The target is the ribosomal RNA large subunit methyltransferase H (RlmH) from Oscillospiraceae, an enzyme that methylates ribosomal RNA; the sequence used here may be one domain of it. The site on it poses a mixed chemical problem. Two target helices offer a greasy, aromatic surface built from Y16, W17, A20, Y24, L137, V140 and F141, and a loop adds M131, M133 and P134. Charges are threaded through that surface: E23 and E144 are acidic, R27 and R148 basic. A binder has to bury oily side chains against the first group without leaving the second group unanswered.

Target sequence: MLSIELWCVGGLKESYWKAACTEYSKRLGAWANVTVHELREQPLPKDVSPLQIEMSLRAEGVRLLAALPKDACVTALCVEGREMDSGALAQTLDRRMTGGQSRFCYVIGGSHGLSAEVKARADEKFSLSRMTMPHMLARVFLLEQLYRAISILHGANYHK

The starting binder is a 64-residue miniprotein that meets this site with two helices. On helix 1, D16 forms a salt bridge with the target's R27, while F19, F22, F23, N26, L27 and M30 lie along the target's aromatic helix and L137. On helix 2, F41 sits among the loop residues, L137 and F141, and F45 and L49 reach toward E144.

Starting binder: MSSESSEDRKRRRKEDIEFYRFFIRNLKEMKKTASPEEREFIRSFIRDLERHLEELEREAAEES

Predicted complex (target, then binder):
Amino acid sequence: MLSIELWCVGGLKESYWKAACTEYSKRLGAWANVTVHELREQPLPKDVSPLQIEMSLRAEGVRLLAALPKDACVTALCVEGREMDSGALAQTLDRRMTGGQSRFCYVIGGSHGLSAEVKARADEKFSLSRMTMPHMLARVFLLEQLYRAISILHGANYHK
Amino acid sequence: MSSESSEDRKRRRKEDIEFYRFFIRNLKEMKKTASPEEREFIRSFIRDLERHLEELEREAAEES
Repeated sequence: MLSIELWCVGGLKESYWKAACTEYSKRLGAWANVTVHELREQPLPKDVSPLQIEMSLRAEGVRLLAALPKDACVTALCVEGREMDSGALAQTLDRRMTGGQSRFCYVIGGSHGLSAEVKARADEKFSLSRMTMPHMLARVFLLEQLYRAISILHGANYHK
Repeated sequence: MSSESSEDRKRRRKEDIEFYRFFIRNLKEMKKTASPEEREFIRSFIRDLERHLEELEREAAEES
């Protein structure tokens, strides 16, 4: 059984984005077990120093690394990652599943991104867009891209 | 082949159309207050969703 886990720092505030995530998770549920994990993001004051940001990211990273399954394929969403559309994502998923992997974790950082340690753990680094993306859309957009990618995989298998 | 499959497909397509319309509407609202740089991404995302919605609407018209 294909397992898709989103590990997100921070929650969604707007009900309509929550509804969008719920709908995509439901549709993906036809093909995969979908789980969304939210970790609390520590609010930081406006005057926070770069050192305080780094310490906050490292603390988040420690919690993420402790919780992430050791046997999963971990993808970190970060700006320096390989930019992929839903077709390329489908090819990556197909390749890894053919290689025996069935548990995929996608890690989405908070306002200040992900720690270096989380990125070092990742098996893939992925950028969903070269454009600046509103943070609250990252989760929704990822789910949409995964839905399209898995739809492609099922379409390709159906028409072979 | 079962006629239930045809009716299930039509219902699912109708639900998908309603979902994409809802999603696009909310993205357009978000775009109004987004930074210029974020607005570019949102515009691109709306465009992609609109292309998918048009395909679903065309398929629905072909089945009616």

Structures and outcomes alike are computed, not measured. Every verdict on binding below comes from a structure prediction model's assessment of the interface, and whether any of these designs really binds is unknown. Each step replaces one or two residues in the working design, which changes only when a step improves on it.

What happens when helix 1 takes Y20R and helix 2 takes L49V? The pair is computed to be highly favorable, and it becomes the working design. The binder's Y20 makes only glancing contact with the target's Y24 and Y147, whereas R20 forms a salt bridge with the target's E144. V49 gives up the contact that L49 had with that same E144. A likely reason for the gain is charge: an acidic target residue now has a basic partner instead of an oily neighbor. The two replacements arrive together, though, so the credit can't be divided.

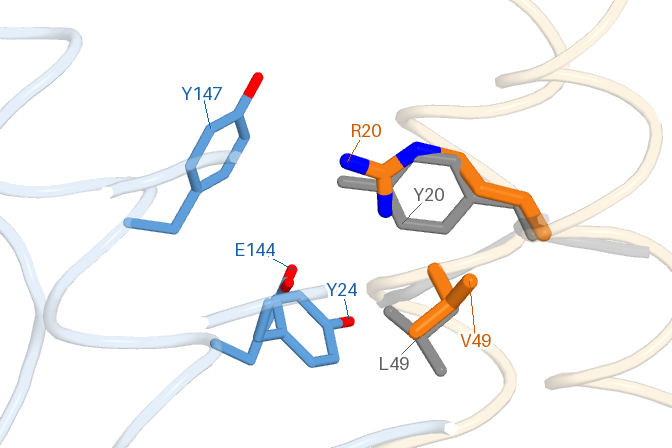
Y20R and L49V on the binder, near the target's Y24, E144 and Y147, with the old side chains gray, the new ones orange and the target blue. Each close-up shows one of several predicted models, with close polar atoms joined by dashes; the text follows the consensus of the predictions, so the two can differ.

One turn along helix 1, F23 lies against the target's W17, A20, Y24 and V140. What does F23L do there? Predicted affinity increases, and L23 joins the working design. The contacts don't explain why. L23 touches the same four target residues more lightly, and a hydrogen bond from the backbone at position 23 to the target's Y16 is gone. The neighboring F22 does now reach the target's A20 as well as Y16, so the smaller leucine may leave its neighbor more room.

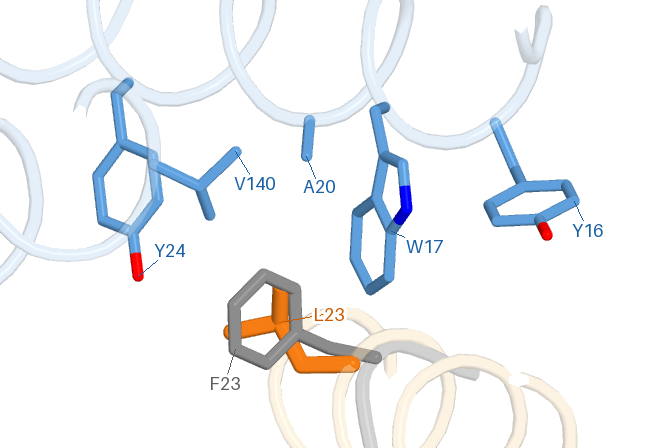
F23L on the binder, facing the target's Y16, W17, A20, Y24 and V140.

Can the interface take a polar residue in its middle, with L27Q on helix 1 and E37L at the start of helix 2? This pair is predicted to be very harmful, so the working design stays as it is. L27 rests on the target's W17 and L137, and E37 touches T132 in the loop. With both replaced, the model no longer places either residue with confidence. Glutamine is polar where leucine met two oily partners, which probably hurts, but E37L changes at the same time and could share the blame.

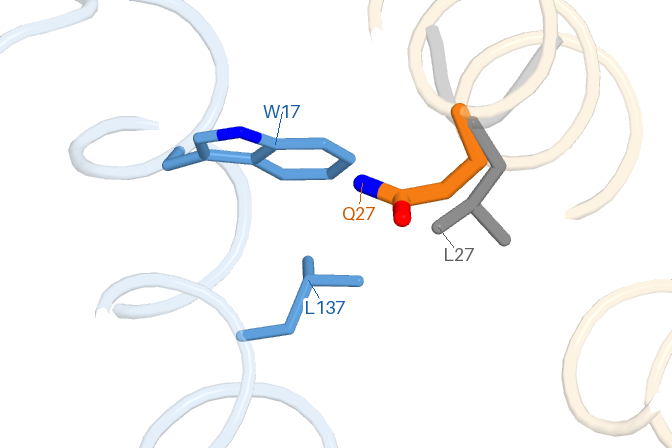
L27Q laid onto the earlier design's pose, near the target's W17 and L137.

On helix 2, D48 sits close to the target's E144, and H52 touches R148. How do D48L and H52R fare? Predicted affinity increases, and both are carried forward. D48 and E144 are both negative, so they should repel each other. L48 removes that clash of charge and rests against both E144 and R148. R52, by contrast, holds no steady contact with the target, so the visible change in contacts lies mostly at position 48, although the step doesn't test either replacement alone.

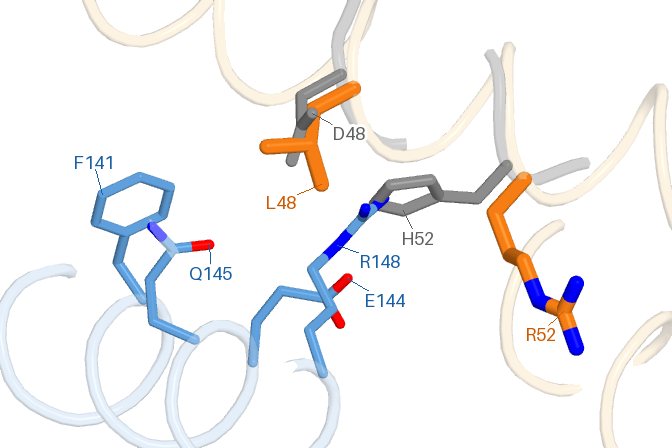
D48L and H52R on the binder, near the target's F141, E144, Q145 and R148.

Are the acids at E15 and E38 needed, or will E15G and E38Q do? The pair is computed to be unfavorable, and the working design is kept. Both local contacts survive: the backbone at position 15 still hydrogen bonds to the target's R27, and Q38 still lies on P134. The differences appear nearby, where D16 turns from R27 to hydrogen bond with Y147, and F19 loses its contact with R27. Glycine makes helices more flexible, which may loosen this end of helix 1, but neither replacement is isolated.

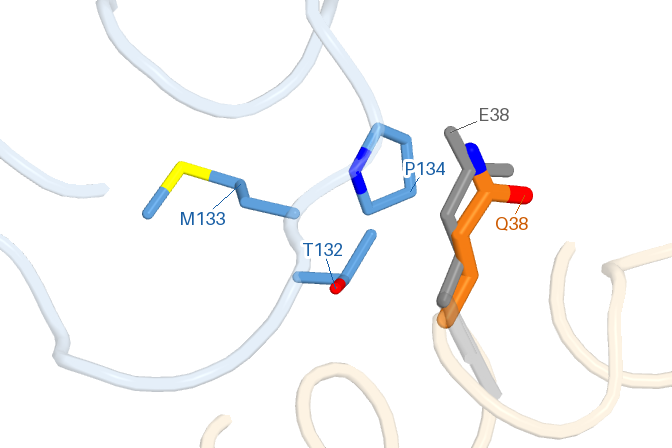
E38Q on the binder, near the target's T132, M133 and P134.

F41 is the best-connected residue on helix 2, touching the target's S129, M131, M133, P134, L137 and F141. Would a bigger aromatic, F41W, do more? It is predicted to be very harmful, and F41 stays. W41 keeps most of those partners and swaps S129 for T132, so its own contacts look healthy. Around it, F22 loses A20, L27 loses L137 and S44 loses M131, while E55 gains a salt bridge with R148. Tryptophan's extra bulk may be more than this spot can absorb without disturbing its neighbors.

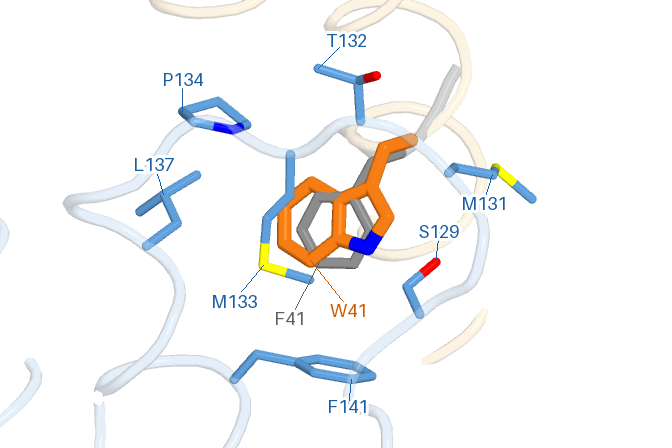
F41W on the binder, among the target's S129, M131, T132, M133, P134, L137 and F141.

At the end of helix 1, M30 rests on the target's W17 and L137. Does an aromatic ring, M30F, suit the place better? It is computed to be neutral, and since it brings no improvement, the working design keeps M30. F30 holds both old partners and adds P134 and M136. Both side chains are large and oily, which probably explains why this site accepts either, even though the longer list of contacts brings no predicted benefit.

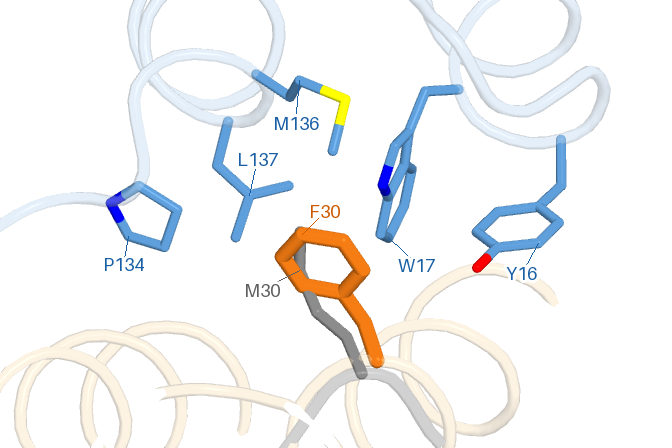
M30F on the binder, near the target's Y16, W17, P134, M136 and L137.

Does tryptophan at position 41 fare differently when its neighbor changes too, as in F41W with E38Q? Predicted affinity decreases, though less steeply than with F41W alone, and neither replacement is kept. Q38 stays on the target's P134, just as E38 does. W41 again loses S129 while holding M131, M133, P134, L137 and F141, and again F22 loses A20 and S44 loses M131. The same concern about tryptophan's size fits here, and Q38 doesn't rescue it.

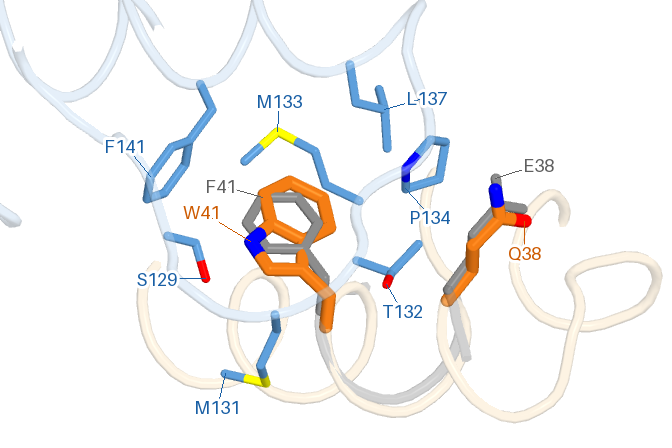
F41W with E38Q on the binder, near the target's S129, M131, T132, M133, P134, L137 and F141.

N26 is a polar residue lying on two target aromatics, Y16 and W17. What if it turns oily, with N26L, while E38Q is made on helix 2? The combination is predicted to be very harmful, and it is set aside. L26 touches the same two aromatics and Q38 the same P134, so the direct contacts give no warning. The losses are elsewhere: L27 no longer touches W17 or L137, and D16 no longer packs against R27. New contacts from L23, M30 and I42 don't make up for them.

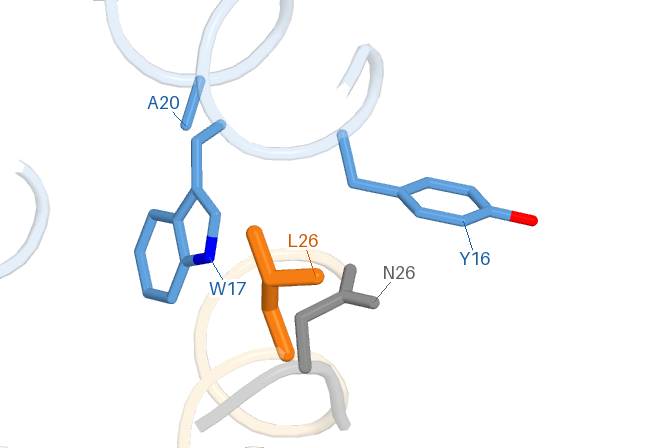
N26L on the binder, near the target's Y16, W17 and A20.

How do M30I on helix 1 and L48Y on helix 2 work together? They are computed to be unfavorable, and the working design is unchanged. I30 keeps the target's W17 and L137 and adds Y16. Y48 gains a hydrogen bond to E144 but loses R148, which L48 also touches. On paper that is close to an even trade, so the contacts don't settle which replacement costs more.

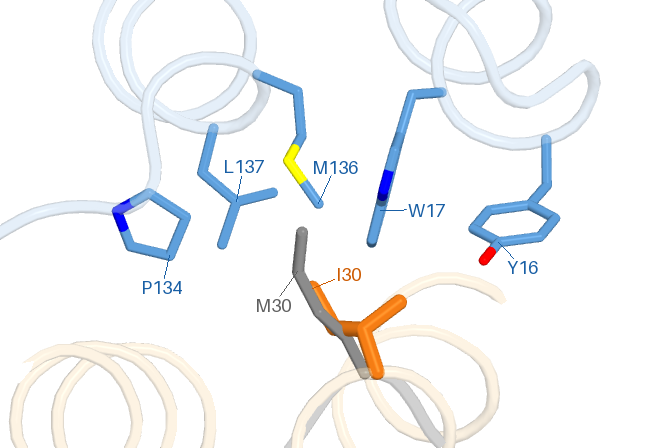
M30I on the binder, near the target's Y16, W17, P134, M136 and L137.

Can bulk be moved from one helix to the other, with L23V on helix 1 and I42F on helix 2? Predicted affinity decreases, and L23 and I42 remain. F42 keeps the target's P134 and gains L137, while V23 loses its light touch on A20. Farther off, D16 gives up its salt bridge with R27 for a hydrogen bond to Y147, and L48 loses E144. Trading a charge pair for a single hydrogen bond may well be part of the cost.

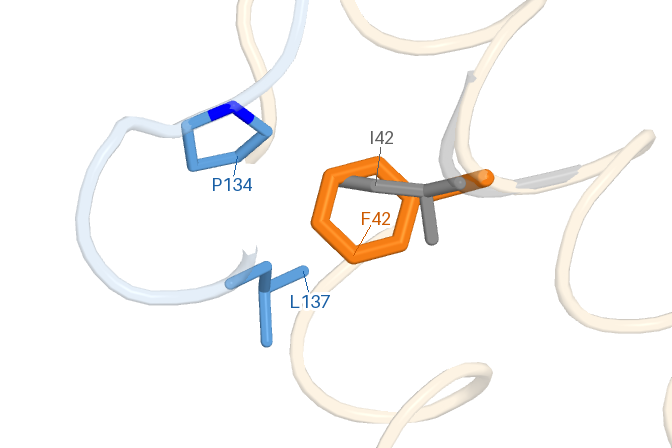
I42F on the binder, near the target's P134 and L137.

D16 holds the target's R27 through a salt bridge. Does a longer acid serve as well, in D16E, with E62Q made near the binder's tail? The pair is predicted to be harmless, but with no gain the working design stands. E16 keeps both the salt bridge and the packing on R27, which fits the idea that negative charge is what counts here. Residue 62 has no steady contact with the target in either form. E55 picks up a hydrogen bond to the backbone of the target's H159, with no visible benefit.

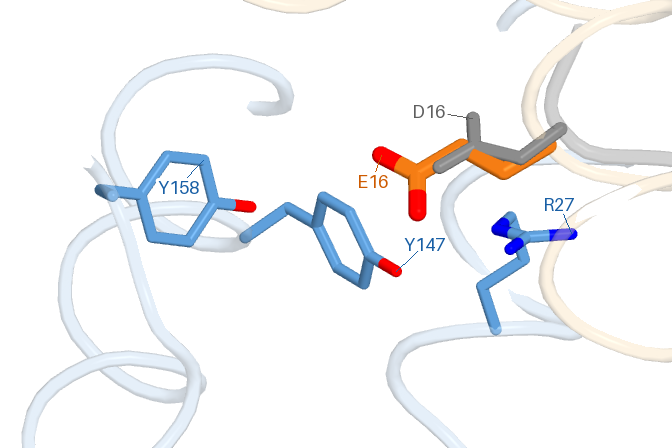
D16E on the binder, near the target's R27, Y147 and Y158.

What does N26L do by itself, without a partner? It is computed to be unfavorable, so N26 stays. This isolates the leucine: it is a poor choice on its own, though the predicted drop is milder than when E38Q comes with it. L26 still lies on the target's Y16 and W17, but F22 loses A20 and L48 loses E144. Why this follows from a change at position 26 isn't clear from the contacts.

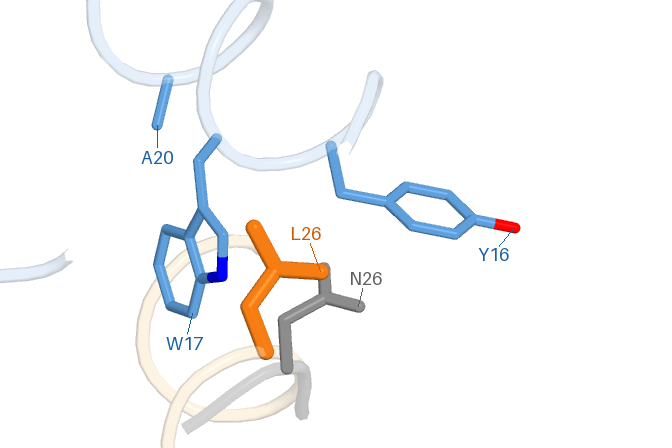
N26L as a lone replacement on the binder, near the target's Y16, W17 and A20.

Must position 16 be charged, or is a polar stand-in enough? D16N tests that, together with L48F on helix 2. Predicted affinity decreases, and the working design keeps D16 and L48. N16 still packs on the target's R27 and hydrogen bonds to it, but asparagine is neutral, so the salt bridge is lost. F48 keeps both E144 and R148. The lost charge is the likelier culprit, though F48 can't be cleared.

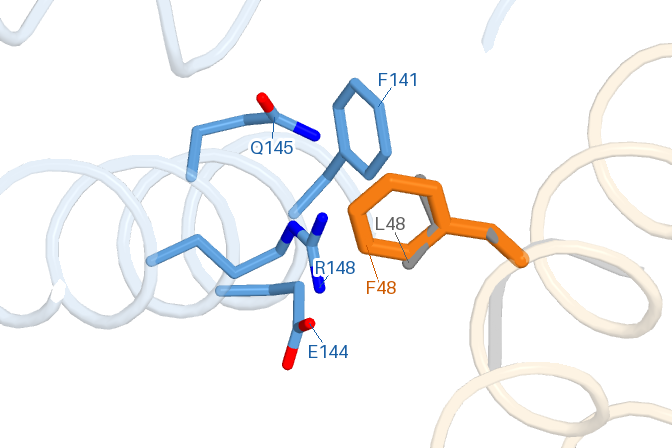
L48F on the binder, near the target's F141, E144, Q145 and R148.

What if the aromatic moves along helix 1, with E15F and F19S? This is predicted to be very harmful, and neither replacement is carried forward. In the working design, the backbone at position 15 hydrogen bonds to the target's R27, and F19 covers A20, E23, Y24 and R27. After the swap, the model can't settle on a position for either residue. Serine is small and polar, so it probably can't replace the broad cover F19 gives, but F15 may contribute too.

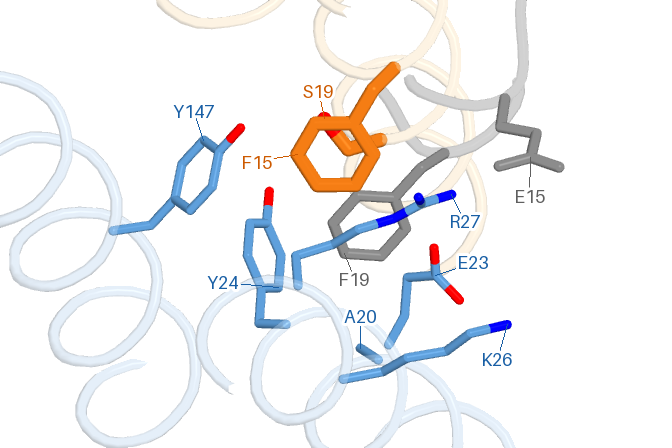
E15F and F19S on the binder, near the target's A20, E23, Y24, K26, R27 and Y147.

Does another aromatic at position 15 do any better, in E15Y, when F45M is made on helix 2? Predicted affinity decreases sharply, and the working design remains. F45 lies on the target's V140, F141 and E144, and in the new design neither Y15 nor M45 has a trustworthy placement. Methionine is still oily but lacks the flat ring that sits beside F141, which may matter. Equally, a large aromatic at position 15 is common to this step and the previous one.

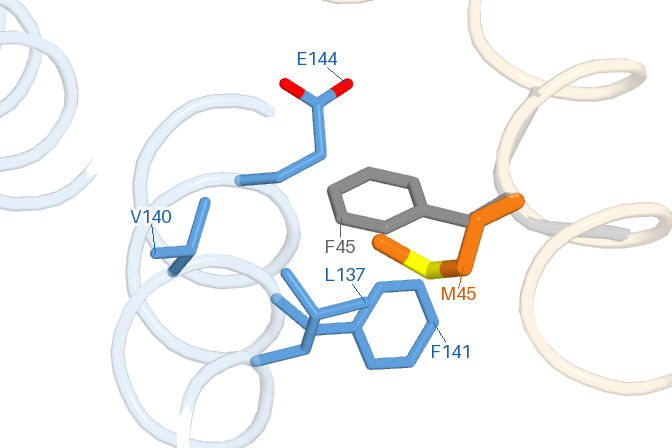
F45M laid onto the earlier design's pose, near the target's L137, V140, F141 and E144.

Can both ends of the charge network be softened, with D16Q and R20K? The pair is computed to be very unfavorable, and D16 and R20 stay. K20 keeps the salt bridge with the target's E144, as its positive charge allows. Q16 is neutral, and it leaves R27 altogether to hydrogen bond with Y147 instead. F19 also loses R27, and R52 now sits near R148, a pairing of like charges. The loss of the acid at 16 is the plainest explanation, without proving lysine innocent.

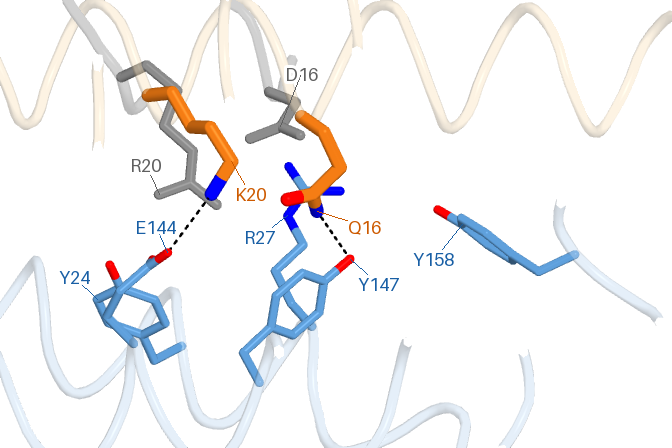
D16Q and R20K on the binder, near the target's Y24, R27, E144, Y147 and Y158.

How do two larger aromatics perform, M30Y at the end of helix 1 and E38W on helix 2? They are predicted to be very harmful, and the working design holds. Y30 keeps the target's W17 but loses L137. W38 adds M131 and M133 to P134, yet F22 loses A20 and L27 loses L137. Because phenylalanine is tolerated at position 30, a ring there isn't the obvious problem; tyrosine's polar hydroxyl may be, or the bulk of W38.

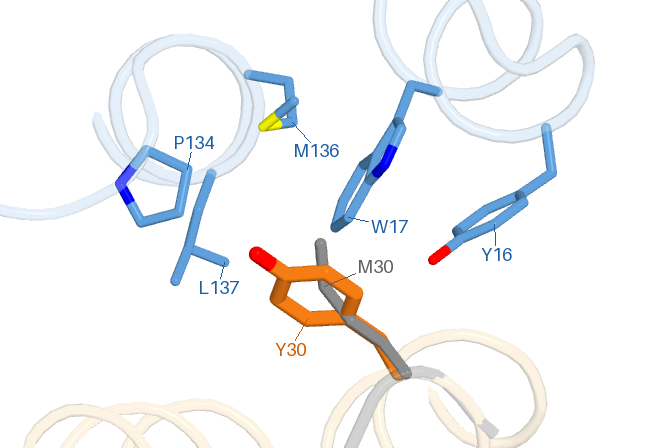
M30Y on the binder, near the target's Y16, W17, P134, M136 and L137.

The best design overall is therefore the one with Y20R, F23L, D48L, L49V and H52R. Its predicted affinity is far higher than the starting binder's, and the model is confident of its interface.

Final binder: MSSESSEDRKRRRKEDIEFRRFLIRNLKEMKKTASPEEREFIRSFIRLVERRLEELEREAAEES

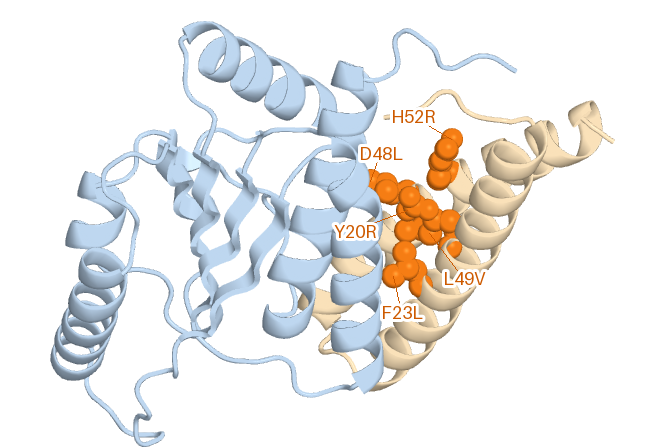
The whole final complex, with the target pale blue, the binder pale orange and the side chains that differ from the start shown as orange spheres.

What, then, does this target want from a binder? The predictions favor matching its charges first. An acid at position 16 should face the target's R27: aspartate and glutamate both hold the salt bridge, while the steps with neutral asparagine or glutamine lose ground. A basic residue at position 20 should face E144, with arginine the better supported choice, since lysine has been tried only beside D16Q. An acid at position 48 is best avoided so close to E144. Leucine is the favored residue there, and the tyrosine and phenylalanine versions fall short, though always in company.

The oily contacts come next. The predictions favor L27 against W17 and L137, F19 across A20 to R27, and F45 beside F141, though each has been challenged only in a pair. At position 30, methionine and phenylalanine serve equally well, while isoleucine and tyrosine appear only in weaker pairs. F41 is the clearest case for restraint, because tryptophan there is predicted to hurt even by itself. Leucine beats phenylalanine at position 23, and N26 beats leucine though it faces two aromatics, so more grease isn't always better.

Some positions remain open. Glycine, phenylalanine and tyrosine at position 15 all occur in weaker pairs, as do glutamine and tryptophan at 38, so keeping both glutamates is the cautious choice. The broader lesson is that a longer list of contacts is a poor guide by itself. F30 gains partners for no predicted benefit, and W41 keeps most of its own while its neighbors lose theirs. On this site, the predictions favor opposite charges in the right places and oily side chains that fit without crowding the residues beside them.